# Reshaping a minibinder against a DUF2764 family protein

An arginine stands out on this target, offering both a charged tip for pairing and a long stem for packing at the edge of a patch of nonpolar side chains. The target is a DUF2764 family protein from Bacillota, possibly a single domain of it, and the binder is a helical miniprotein of 77 residues. All structures and binding outcomes here come from computation, not measurement.

Target sequence: MASYYYLLSSLPMLAASAPPPFDYPTFLEMCRSSVSAATYGALEQLTVDSDKGPLLRSWAVFYRRLRQELRYQRLQKLGKPCQAPADREAAAAVQAAIAAENPLLGEQQLLELEFRQIDALVGFHVFDDTALFGYALKLQLMQRLHGFQFETGKAEFVSLLDGIQQKIYRL

Starting binder: MYDEDSKELDELEKKVSELEEKYFKTKDKKERKKIKKEIYEVAKEYVTIIKTSFDRDIYESREPGLKYILKVMEKVD

Each mutant is made from the baseline, the best design so far, and compared with it. Its changes are carried forward only if it scores above that baseline.

## K44D and F54V

Binder Lys44 rests on target Ile168, while binder Phe54 reaches from a loop into a pocket lined by target Leu70, Ala97, Ile98, Gly106, Glu107 and Leu110. What happens when they become aspartate and valine?

The mutant scores below the baseline, and no reliable bound arrangement emerges. Valine may be too small for the pocket, though the charge reversal could also contribute.

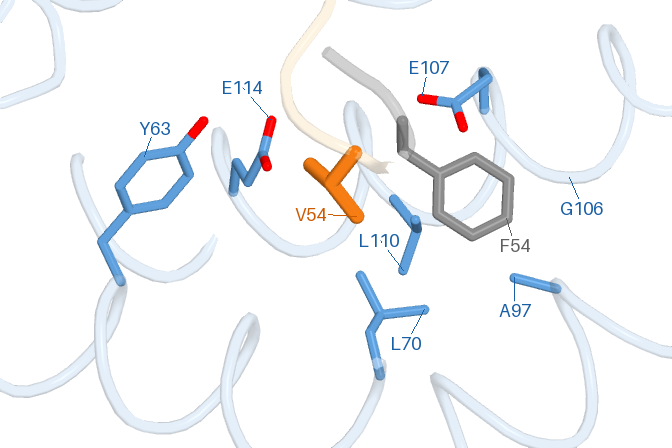
F54V beside target Leu70, Ala97, Glu107 and Leu110, with the old side chain gray, the new one orange and target residues blue. Here and below, any dashes link polar atoms that lie close in one sampled model; some don't hold up in repeat predictions, and the text doesn't count them.

## R56E

In the binder's third helix, Arg56 lies against target Arg144, Gly147 and Phe148 and hydrogen-bonds to the Gln143 backbone. What does reversing its charge do?

The result is level with the baseline. Glutamate meets target Leu104, Glu107, Leu145 and Phe148 and bonds to the backbone of Gly147 and Phe148. Repulsion from Glu107 may offset these gains.

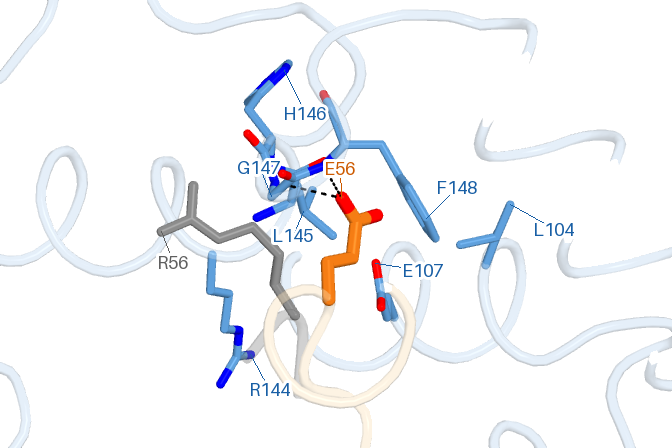
R56E among target Glu107, Arg144, Gly147 and Phe148.

## D55E

Asp55, in the binder's loop, only grazes target Glu107. How does the longer glutamate fare?

It scores about the same. Glu55 forms a salt bridge with target Arg67, but such a pair may do little more than repay the cost of drawing both charges away from water.

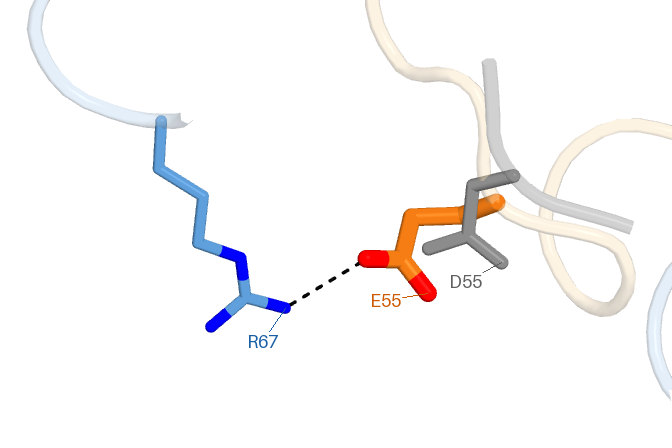
D55E with target Arg67.

## I49D

Ile49, in the binder's second helix, leans on target Arg74. What follows from putting aspartate there?

This mutant falls below the baseline and cannot be placed on the target with confidence. Although an acid can pair with arginine, this position probably benefits more from nonpolar packing, and aspartate is also a poor helix former.

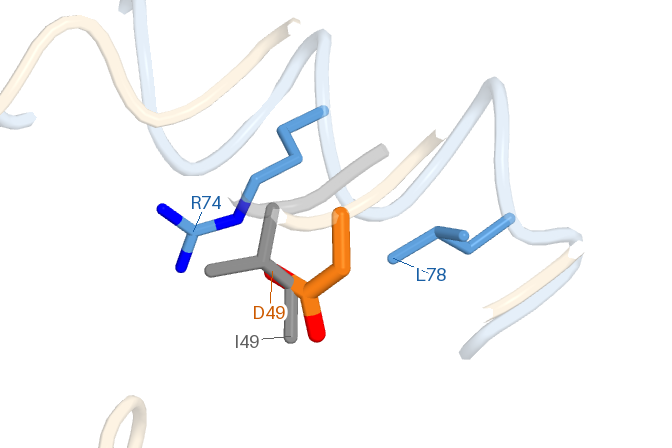
I49D beside target Arg74 and Leu78.

## Y40D and K44M

On the same helix, binder Tyr40 covers target Lys167, Ile168 and Leu171, and binder Lys44 shares Ile168. What if they become aspartate and methionine?

Together they score on a par with the baseline. Asp40 keeps only target Ile168, while Met44 spans Ile168 and Tyr169. Either this edge is tolerant or a gain and a loss cancel.

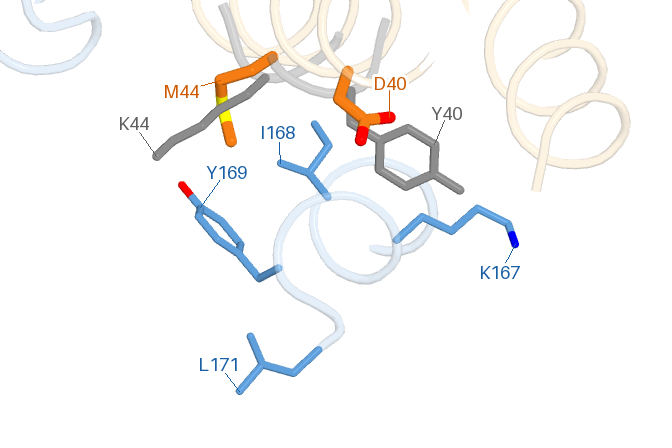
K44M and Y40D near target Lys167, Ile168, Tyr169 and Leu171.

## L66K and I69Q

From the third helix, binder Leu66 nestles among target Phe157, Leu160, Leu161 and Ile164, and binder Ile69 brushes Ile164. How do lysine and glutamine compare?

They score far below the baseline, with no dependable model of the complex. Burying lysine's charge in a nonpolar patch is the likeliest cause, but its effect cannot be separated from glutamine's.

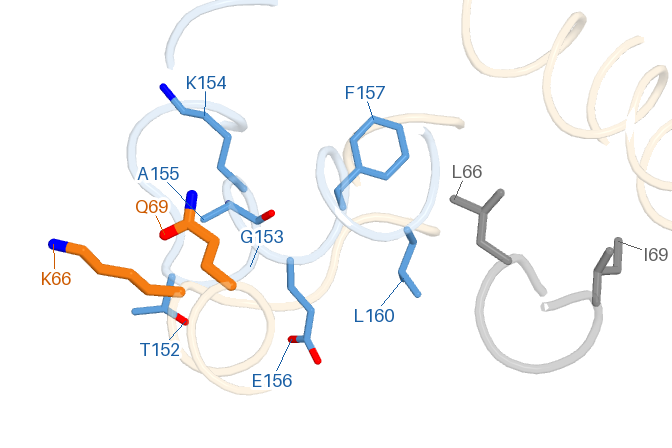
L66K and I69Q, overlaid on the earlier design's pose, near target Glu156, Phe157 and Leu160.

## M1D and D57N

Neither Met1, at the binder's tip, nor Asp57, in its third helix, makes lasting contact with the target. What comes of aspartate at the first and asparagine at the second?

The mutant scores above the baseline, so both changes are carried forward. Asp1 just skims target Arg67, and Asn57 still has no steady partner. The contacts do not explain the gain.

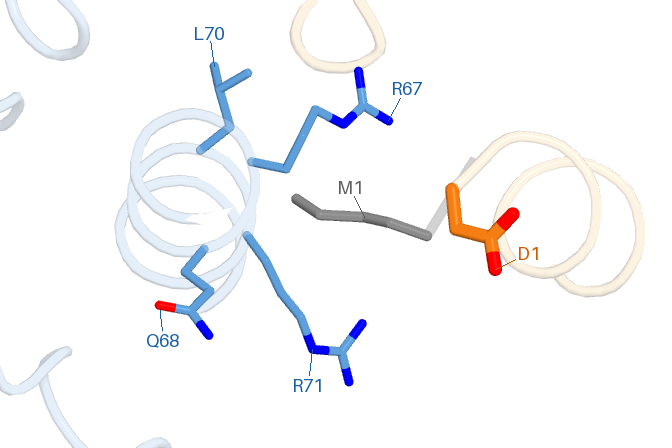
M1D near target Arg67, Gln68 and Arg71.

## F54L and Y68F

Binder Phe54 occupies the pocket around target Leu70 and Leu110, whereas Tyr68, in the binder's third helix, has no regular target contact. What do leucine and phenylalanine do in their places?

The pair scores below the baseline. Leu54 retains target Leu70, Gly106 and Leu110 but loses Ala97, Ile98 and Glu107, and Phe68 stays out of the interface. An underfilled pocket is plausible, although this mutant does not isolate it.

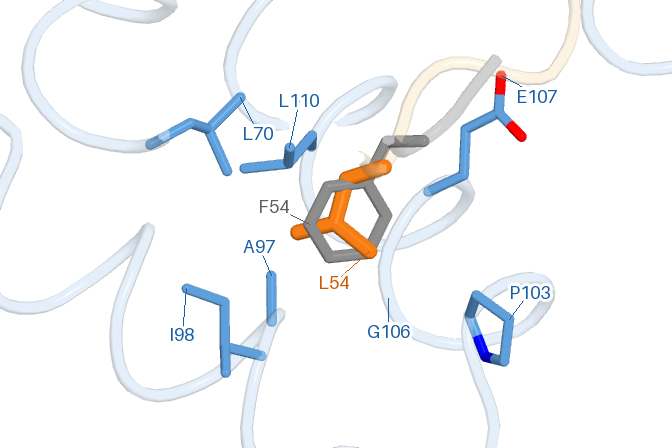
F54L among target Leu70, Ala97, Ile98 and Leu110.

## K44W and K51M

In the second helix, binder Lys44 touches target Ile168, and binder Lys51 lies along Leu161 while hydrogen-bonding to Gln165. What is the effect of tryptophan and methionine?

The design drops far below the baseline, and its position on the target becomes uncertain. Tryptophan may crowd its neighbors, and methionine cannot donate lysine's hydrogen bond. Either change, or both, could be responsible.

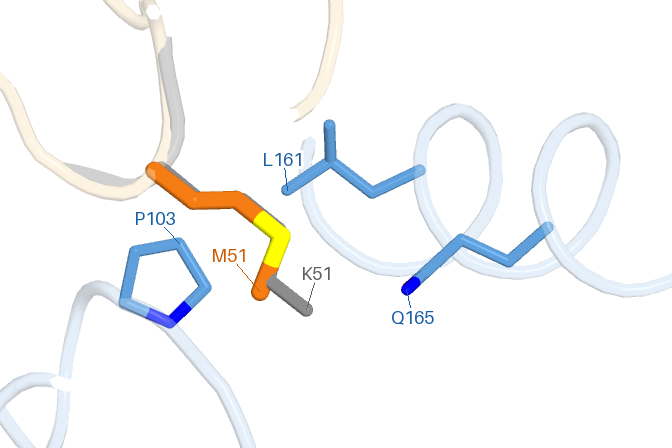
K51M, overlaid on the earlier design's pose, with target Pro103, Leu161 and Gln165.

## L66Y

Binder Leu66 sits against target Phe157, Leu160, Leu161 and Ile164. How does tyrosine do there?

It scores below the baseline. The ring keeps these partners except Leu161, and binder Asp77 loses its salt bridge to target Lys167. The patch seems to prefer a compact, wholly nonpolar side chain, which also fits the mutant containing L66K.

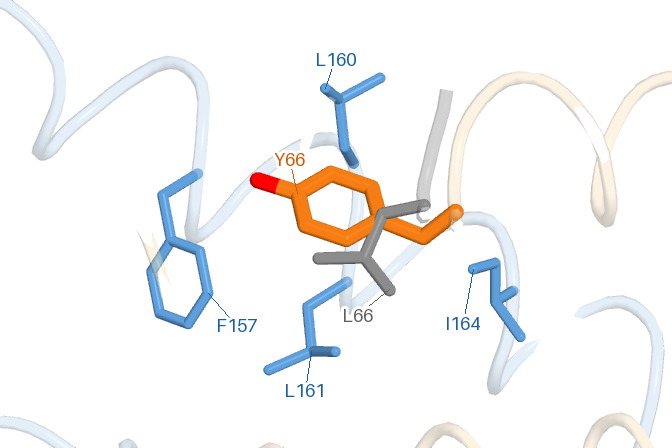
L66Y against target Phe157, Leu160, Leu161 and Ile164.

## F54L

Binder Phe54 spans its pocket from target Ala97 and Ile98 to Leu70 and Leu110. What happens when leucine is the only change?

The mutant lands below the baseline. Leu54 touches target Leu70, Glu107 and Leu110 and gains a backbone hydrogen bond to Arg144, but again misses Ala97 and Ile98. The pocket probably needs the ring's size and shape, consistent with the earlier valine and leucine mutants.

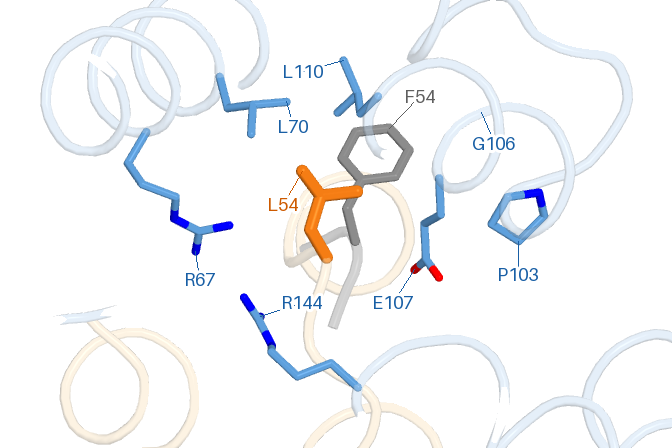
F54L with target Leu70, Glu107, Leu110 and Arg144.

## E60Y

Glu60, in the binder's third helix, makes only glancing contact with target Gly147 and Phe148. What does an aromatic ring do here?

The score is essentially unchanged. Tyr60 settles against target Gln149 and Phe150, suggesting that extra packing on this stretch brings little net benefit.

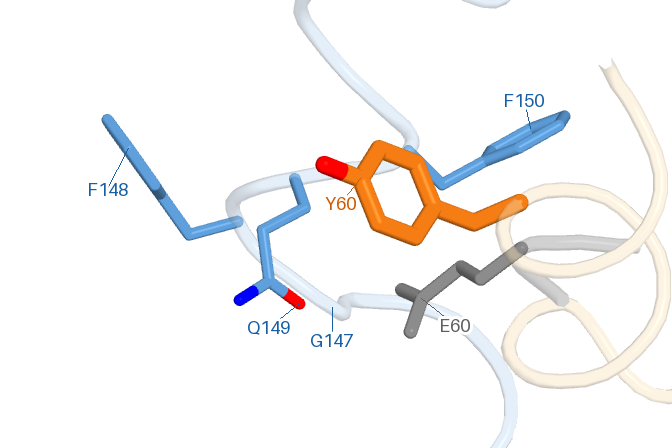
E60Y beside target Gly147, Phe148, Gln149 and Phe150.

## Y59I and M73A

Along the third helix, binder Tyr59 contacts target Leu104, Phe148 and Phe157, and binder Met73 contacts Ile164 and Lys167. What if they become isoleucine and alanine?

This mutant scores far below the baseline. Ile59 holds only target Phe157, and Ala73 has no steady contact. Both changes remove packing, which likely explains the drop, though their shares are unknown.

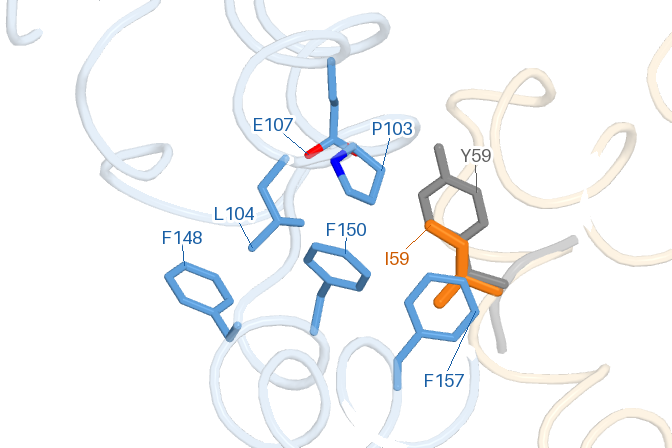
Y59I among target Leu104, Phe148 and Phe157.

## R56E and K67R

In the current baseline's third helix, Arg56 rests on target Gly147 and Lys67 on target Leu160. How do glutamate and arginine fare together?

They score above the baseline, and both are kept. Glu56 lies against target Glu107, Leu145 and Phe148, makes a backbone hydrogen bond with Arg144 and pairs with Lys154. Binder Arg67 keeps target Leu160 and forms a salt bridge with Glu156.

These pairings may outweigh repulsion from Glu107. R56E alone is neutral in the starting design, so the gain could reflect K67R, the combination or the altered baseline.

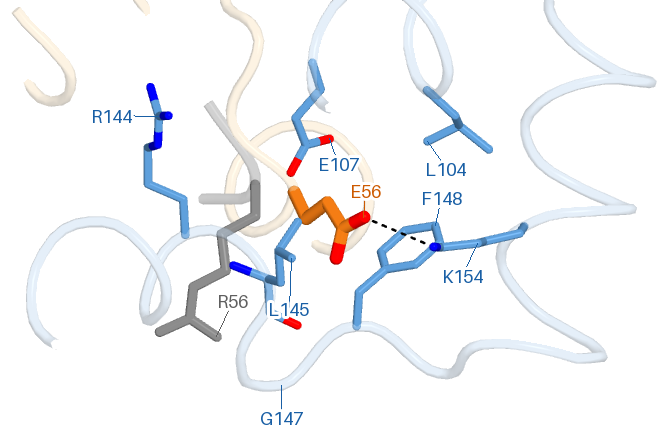
R56E with target Glu107, Arg144, Leu145, Phe148 and Lys154.

## R62S

Arg62, also in the binder's third helix, has no consistent partner on the target. What does serine do in its place?

It scores below the baseline. Ser62 faintly touches target Phe157, while binder Ile49 and Glu74 lose their packing on target Arg74 and Lys167, respectively. The effect may be indirect, since serine supports a helix less well than arginine.

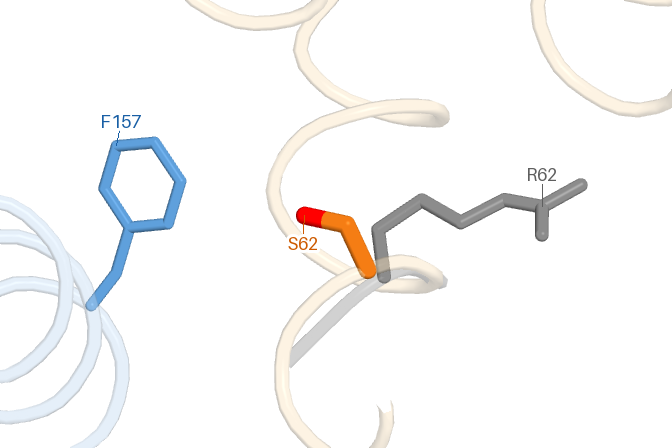
R62S near target Phe157.

## E63L

Binder Glu63, midway along the third helix, touches target Leu160 and sits near target Glu156. What happens with leucine?

The mutant scores far above the baseline and replaces it. Leu63 presses against target Glu156 and Phe157, and binder Glu56 gains a hydrogen bond to the backbone of target Gly147. Leucine probably helps both by removing repulsion between acids and by adding nonpolar surface beside an aromatic ring.

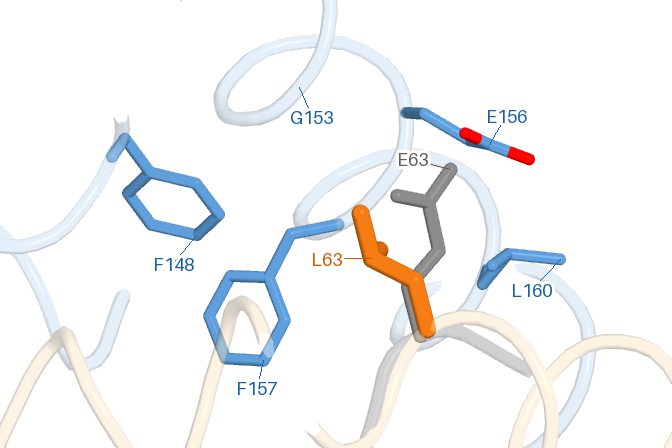
E63L beside target Glu156, Phe157 and Leu160.

## D5S and L70F

Asp5, in the binder's first helix, forms a salt bridge with target Arg74, and binder Leu70, in the third, rests on target Ile164 and Lys167. How do serine and phenylalanine compare?

The combination scores far below the baseline. Ser5 hardly reaches Arg74. Phe70 adds target Leu160 and Gly163, but binder Leu66 loses Ile164 and binder Ile49 loses its backbone bond to Arg74. The missing salt bridge, wedging by the ring, or both could be the cause.

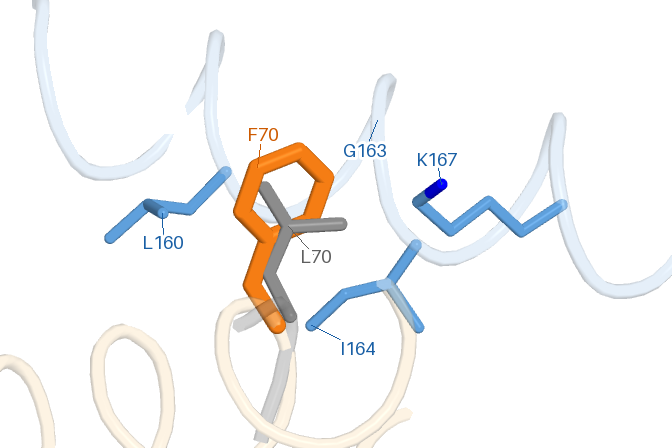
L70F against target Leu160, Gly163, Ile164 and Lys167.

## E74K

Near the end of the third helix, binder Glu74 lies alongside target Lys167. What follows from switching it to lysine?

The two designs score about equally. Lys74 keeps the same contact, suggesting that charge matters little here.

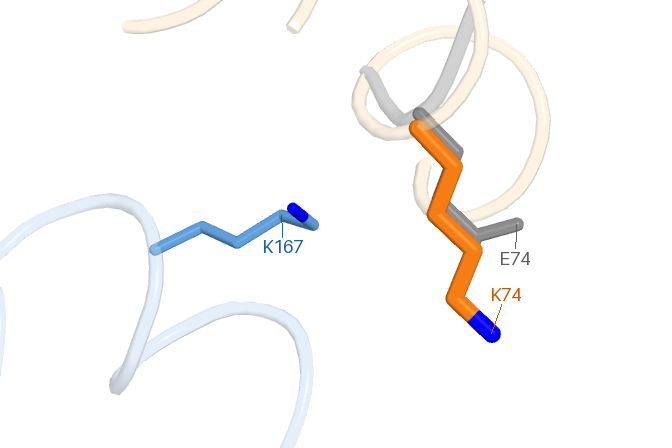
E74K with target Lys167.

## The resulting design

The best design carries M1D, R56E, D57N, E63L and K67R. It scores far above the starting binder, and its interface is predicted with confidence.

Final binder: DYDEDSKELDELEKKVSELEEKYFKTKDKKERKKIKKEIYEVAKEYVTIIKTSFDENIYESRLPGLRYILKVMEKVD

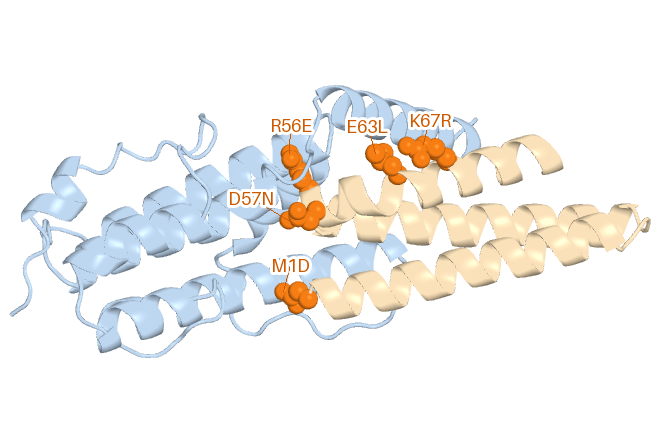
The whole final complex, with the target pale blue, the binder pale orange and side chains that differ from the start as orange spheres.

## What does this target want from a binder?

The predictions favor phenylalanine at binder position 54, filling the pocket between target Leu70, Ala97, Ile98 and Leu110. They also favor a largely nonpolar face on the third helix, where binder Tyr59, Leu63, Leu66, Leu70 and Met73 run from target Phe148 past Phe157 to Ile164. Leucine in place of the acid at 63 is the clearest single gain, while the evidence for 59, 70 and 73 comes only from paired changes.

Around target Arg74, the favored design keeps nonpolar binder Ile49 and a salt bridge from Asp5. Binder Glu56 with Arg67 is favored as a pair, as is Asp1 with Asn57, the latter for no evident reason. Binder positions 55, 60 and 74 tolerate the changes tried.

The predictions argue against a smaller side chain at binder position 54, aspartate at 49, an acid at 63, and bulky or polar replacements at 66. They also discourage serine for binder Arg62, which shows that a residue can matter without steadily touching the target.